Scientist: The target is a DUF2147 domain-containing protein from Pseudomonadota, possibly just one domain of it: MLGLATAFPAASAEARSDLAGRWATEGFGSIVEVRPCATAPAEMCGRIVWLWAPSPGGRLRVDQHNPDPALRTRPLVGVEIIRGLRPAGAGAWTGGRLYNPDDGRTYTGAVRLGDGQLELRGCALNIVCKRQTWRRPQDVLAASRAP

The starting minibinder is: MSRSERRELIREARAMARRYLRRYRIRNLRELAKVFDRYKGHFFILLAEFGADSSEARRIFYDLFFFFAKRYAKKGGFPGEKISDLNLREVFRF

All the structures and binding effects we discuss are computed, not measured.

The first step changes the binder's serine 54 to aspartate, in helix 3. What happens?

Colleague: Ser54 hydrogen-bonds to the backbone of the target's Leu51. With the substitution, computed binding goes down sharply. Asp54 only rests against the target's Ala53, probably because its carboxylate cannot donate a hydrogen bond as the hydroxyl does. The starting design remains the baseline.

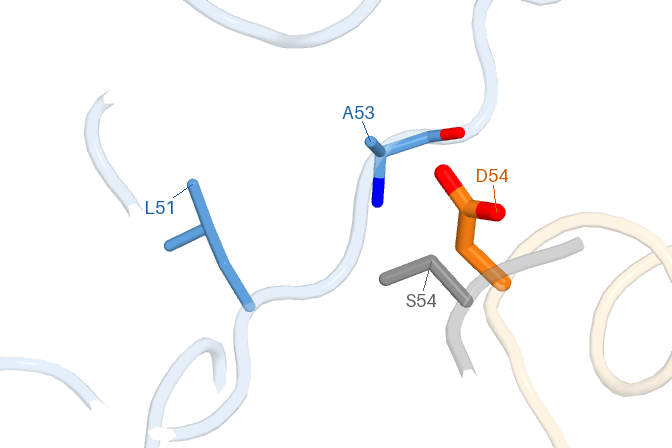
Serine 54 to aspartate near the target's Leu51 and Ala53, with the old side chain gray, the new one orange and target residues blue. Dashes in these pictures mark polar contacts in a single prediction; a bond that most other predictions lack is treated as absent in the text.

Scientist: What about phenylalanine 44 to leucine in helix 2, together with serine 55 to isoleucine in helix 3?

Colleague: Phe44 lies against the target's Trp50 and Trp52, while the binder's Ser55 grazes target Gly58. The pair is inferior by the score and is dropped. Leu44 still meets both tryptophans, and Ile55 makes no lasting contact. An aromatic ring may suit those tryptophans better, but either substitution could be responsible.

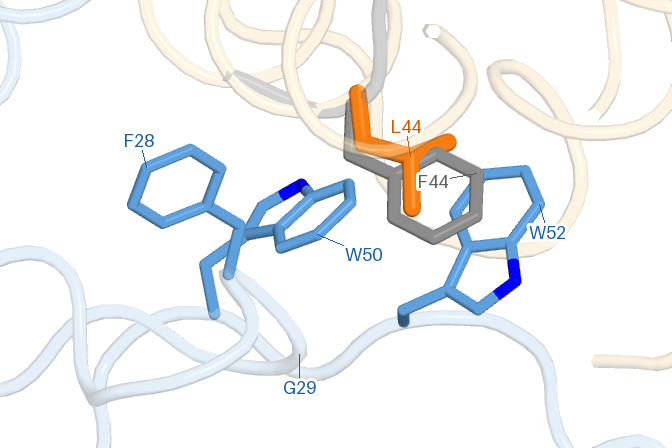
Phenylalanine 44 to leucine, with the target's Phe28, Gly29, Trp50 and Trp52.

Scientist: And lysine 40 to arginine, in helix 2?

Colleague: Lys40 has no steady contact with the target. Computed binding is essentially unchanged. Arg40 keeps the charge and stays clear of the target too, so the baseline stands.

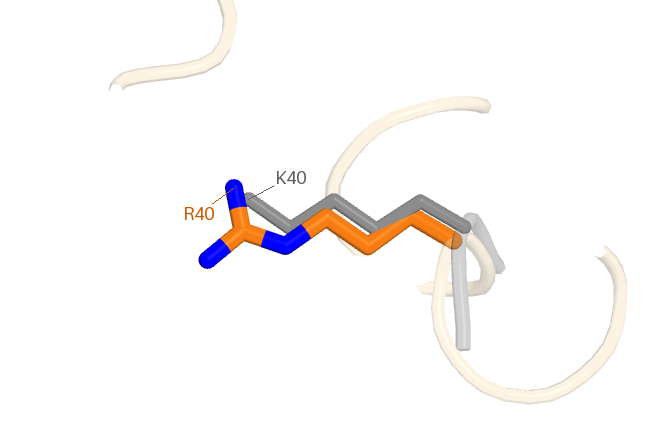
Lysine 40 to arginine, with no target residue near enough to draw.

Scientist: What does aspartate 53 to lysine do, in the loop before helix 3?

Colleague: Asp53 just brushes the target's Trp50. The variant is about level by the score and is not kept. Lys53 has no stable contact, which suggests that charge matters little here.

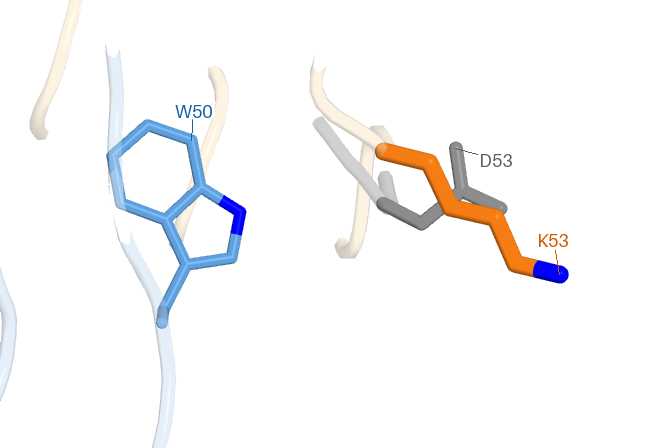
Aspartate 53 to lysine, beside the target's Trp50.

Scientist: Next come alanine 48 to glycine in helix 2 and arginine 58 to lysine in helix 3.

Colleague: Ala48 sits against the target's Trp50. Arg58 lies along the target's Trp52 and Pro54 and hydrogen-bonds to the backbone of its Ser55. This design is far less likely to bind, by the model, and is discarded. Gly48 only skims the target's Arg22, Ile31 and Trp50, and Lys58 hardly reaches Trp52. The binder's His42 and Ile45 also lose touch with target Phe28 and Ile31, respectively. Removing both a methyl and a flat guanidinium group plausibly loosens the fit, though this step cannot separate the two.

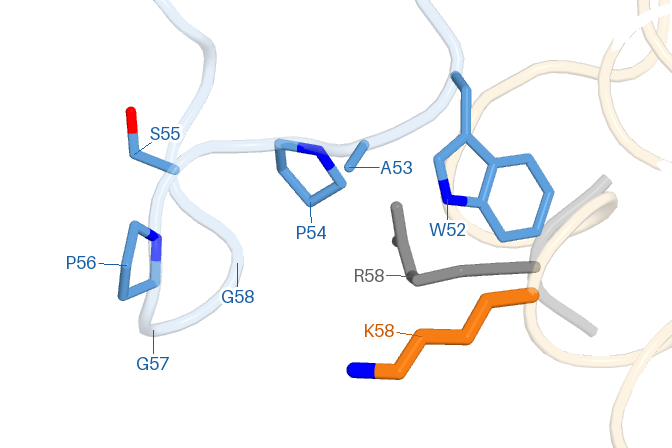
Arginine 58 to lysine, with the target's stretch from Trp52 to Gly58.

Scientist: How does glycine 41 to arginine fare, in helix 2?

Colleague: Gly41 lightly touches the target's loop at Gly27 and Phe28. The substitution is computed to be strongly unfavorable, so glycine stays. No reliable binding pose emerges, perhaps because a long side chain has no room so close to that loop.

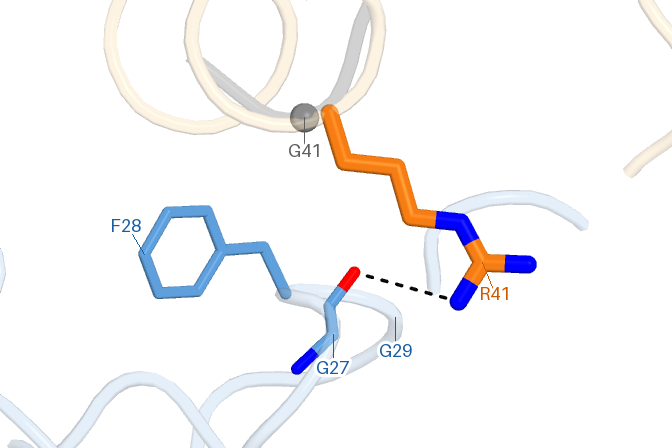
Glycine 41 to arginine, with the target's Gly27, Phe28 and Gly29.

Scientist: And its neighbor, histidine 42 to tyrosine?

Colleague: His42 contacts the target's Phe28 and Val140. Computed binding goes up, and this becomes the baseline. Tyr42 keeps both partners and adds Ala143 and Ser144 on the target's helix. The longer aromatic side chain probably covers more of this largely nonpolar patch.

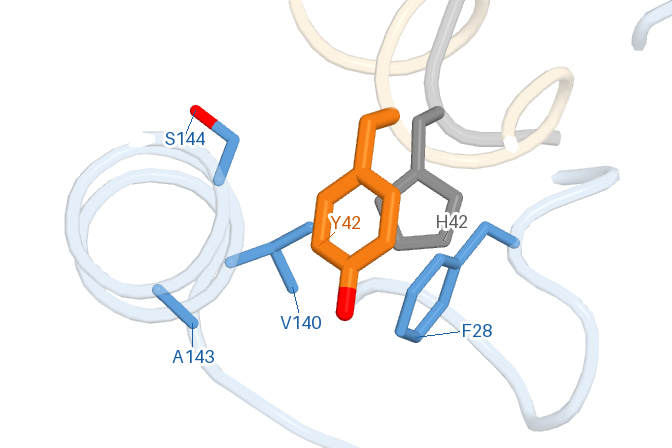
Histidine 42 to tyrosine, with the target's Phe28, Val140, Ala143 and Ser144.

Scientist: On that baseline, what about phenylalanine 61 to tyrosine, in helix 3?

Colleague: Phe61 leans on the target's Trp52. The model finds the variant about as likely to bind, and it is not adopted. Tyr61 makes the same contact, so the hydroxyl seems to add nothing.

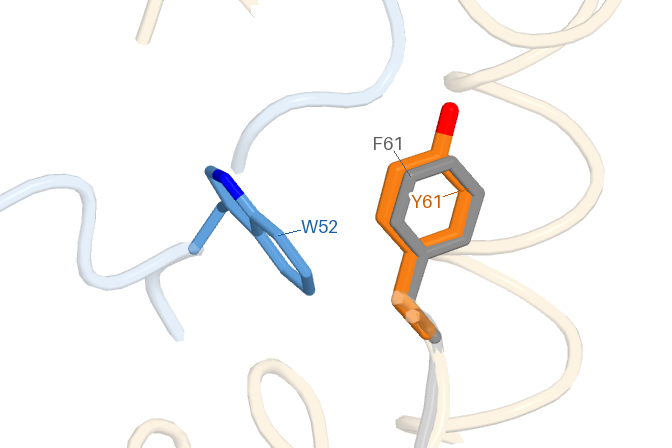
Phenylalanine 61 to tyrosine, beside the target's Trp52.

Scientist: What happens with alanine 48 to glycine by itself?

Colleague: Again, Ala48 starts against the target's Trp50. The result is inferior by the score, so alanine stays. Gly48 only skims Arg22, Ile31 and Trp50. The binder's Leu47 gains contact with target Trp52, but its Arg58 loses that partner, and its Ser54 loses the bond to target Leu51. The methyl likely fills space and steadies the helix. The earlier pair's larger drop hints that Lys58 costs something too, although the baselines differ.

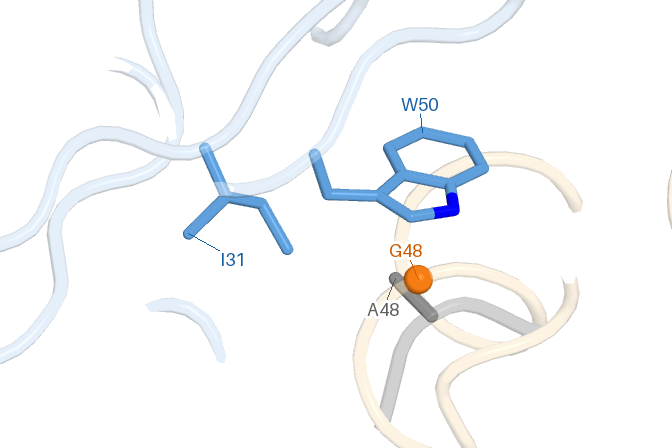
Alanine 48 to glycine, with the target's Ile31 and Trp50.

Scientist: And arginine 89 to leucine, in the binder's tail?

Colleague: Arg89 rests on the target's Pro56. Computed binding holds roughly steady, as does the baseline. Leu89 also meets Pro56, suggesting that this contact uses the side chain's carbons and needs no charge.

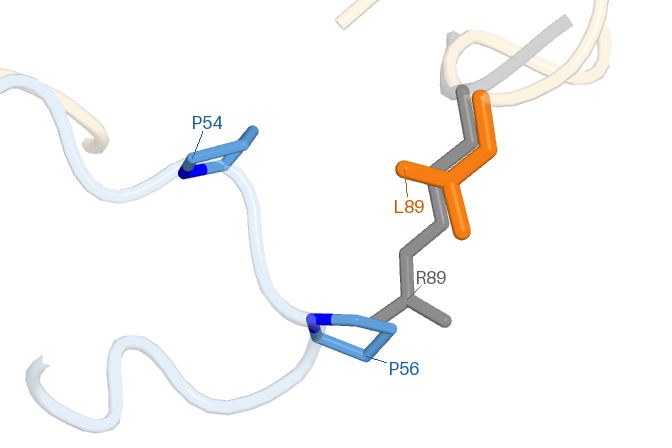
Arginine 89 to leucine, with the target's Pro54 and Pro56.

Scientist: What follows from leucine 47 to proline, in helix 2?

Colleague: Leu47 has only a glancing contact with the target's Trp52. By the model, the variant is much less likely to bind, and it is set aside. Pro47 makes no steady contact, and the binder shifts position. Its Ala57 gains contact with target Trp50, but its Glu49 loses a salt bridge to target Arg22, and its Arg89 leaves target Pro56. Proline lacks the backbone NH that a helix needs, so it probably distorts this central one.

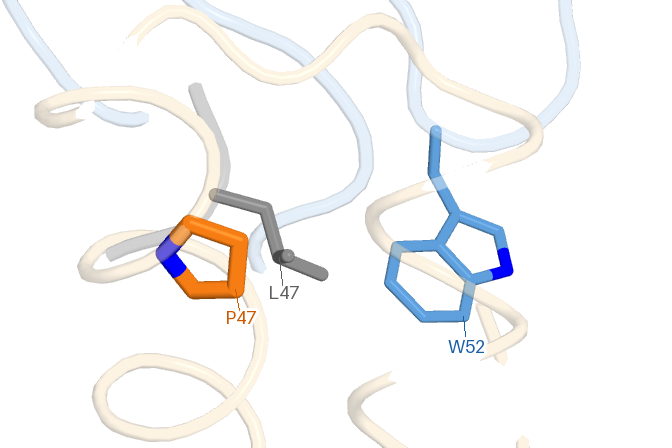
Leucine 47 to proline, beside the target's Trp52.

Scientist: What about glutamate 5 to tyrosine, in helix 1?

Colleague: Glu5 does not consistently touch the target. The substitution is computed to be about neutral and is not carried forward. Tyr5 finds no steady partner either, presumably lying outside the interface.

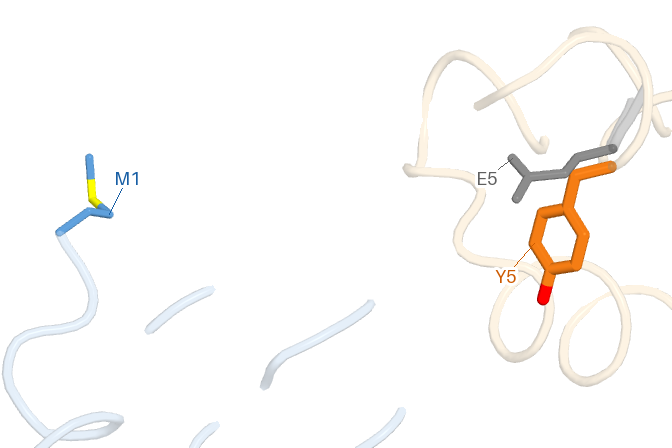
Glutamate 5 to tyrosine, with the target's Met1.

Scientist: And leucine 46 to phenylalanine, in helix 2?

Colleague: Leu46 packs against the target's Leu141. Computed binding goes down, so leucine is retained. Phe46 still meets Leu141, and the binder's Tyr20 and Ala57 gain contacts with target Pro147 and Trp50. However, its Arg23 loses a backbone hydrogen bond to target Ala146, and its Arg89 leaves target Pro56. The bulkier ring may nudge the partners out of register, though these mixed changes do not settle the cause.

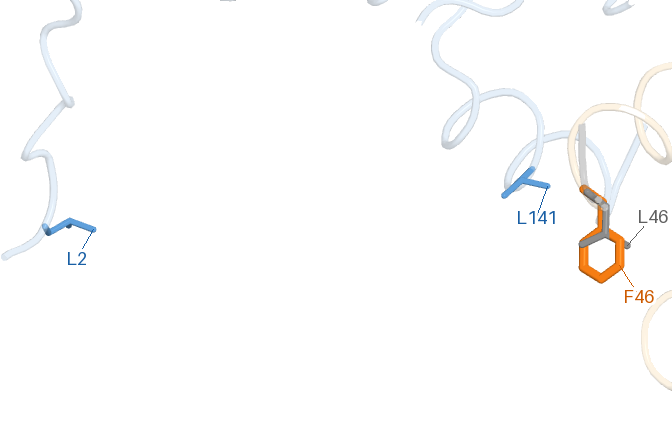
Leucine 46 to phenylalanine, with the target's Leu2 and Leu141.

Scientist: How about tyrosine 20 to phenylalanine in helix 1, with isoleucine 45 to valine in helix 2?

Colleague: Tyr20 hydrogen-bonds to the backbone of the target's Ser144. Ile45 nestles among the target's Ala24, Phe28, Ile31, Pro137, Val140 and Leu141. Together the substitutions are superior by the score, and both join the baseline. Phe20 now packs against Ser144, and Val45 gives up Ala24 and Ile31 but keeps the rest. The binder's Ala48 reaches target Ile31, and its Arg58 bonds to the backbone of target Ala53. Valine might let the helix settle closer, but neither substitution can be credited alone.

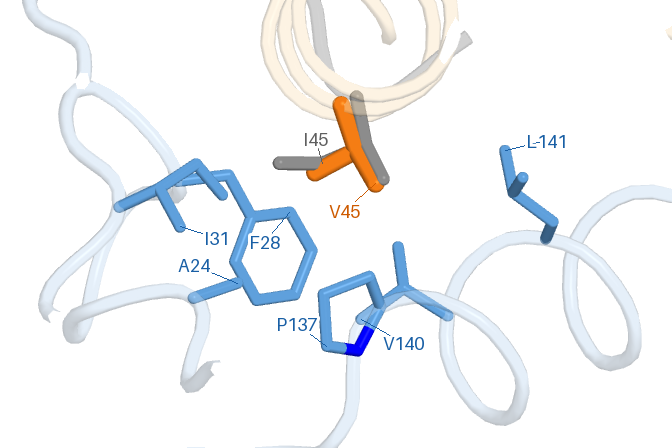
Isoleucine 45 to valine, with the target's Ala24, Phe28, Ile31, Pro137, Val140 and Leu141.

Scientist: And from there, valine 45 to phenylalanine?

Colleague: Val45 sits among the target's Phe28, Pro137, Val140 and Leu141. The change is computed to be highly unfavorable, and valine stays. The model cannot place the binder with confidence. A pocket that accepts isoleucine or valine is probably too tight for the ring.

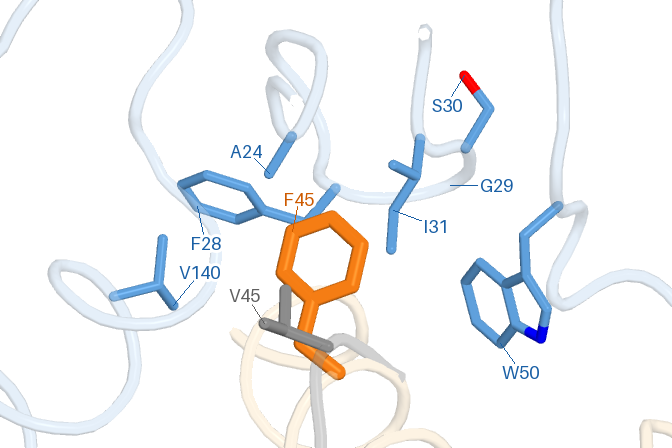
Valine 45 to phenylalanine, with the target's Ala24, Phe28 to Ile31, Trp50 and Val140.

Scientist: Which design is best overall?

Colleague: The one carrying Phe20, Tyr42 and Val45. It is far superior to the start by the score, and its interface is predicted with confidence: MSRSERRELIREARAMARRFLRRYRIRNLRELAKVFDRYKGYFFVLLAEFGADSSEARRIFYDLFFFFAKRYAKKGGFPGEKISDLNLREVFRF

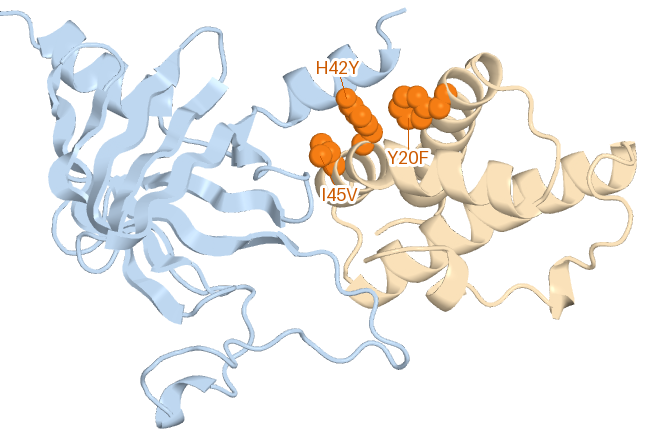
The final complex, with the target pale blue, the binder pale orange and side chains that differ from the start as orange spheres.

Scientist: So what does this target want from a binder?

Colleague: The predictions favor an intact helix 2 laid across the target's nonpolar patch around Phe28, Val140 and Leu141. On the binder, that means tyrosine at 42, a compact branched side chain at 45, leucine at 46 and alanine at 48. The target's Trp50 and Trp52 are best covered by Phe44, Arg58 and an aromatic ring at 61, although the evidence for 44 and 58 comes from paired substitutions.

Around that core, the favored design keeps the binder's Ser54 bonded to the backbone of target Leu51 and its Glu49 paired with target Arg22. Its Arg19, Phe20 and Arg23 meet the target's C-terminal end.

The predictions argue against arginine at binder position 41, phenylalanine at 45 or 46, proline at 47, glycine at 48 and aspartate at 54. Positions 5, 40, 53 and 89 appear indifferent to the substitutions tried.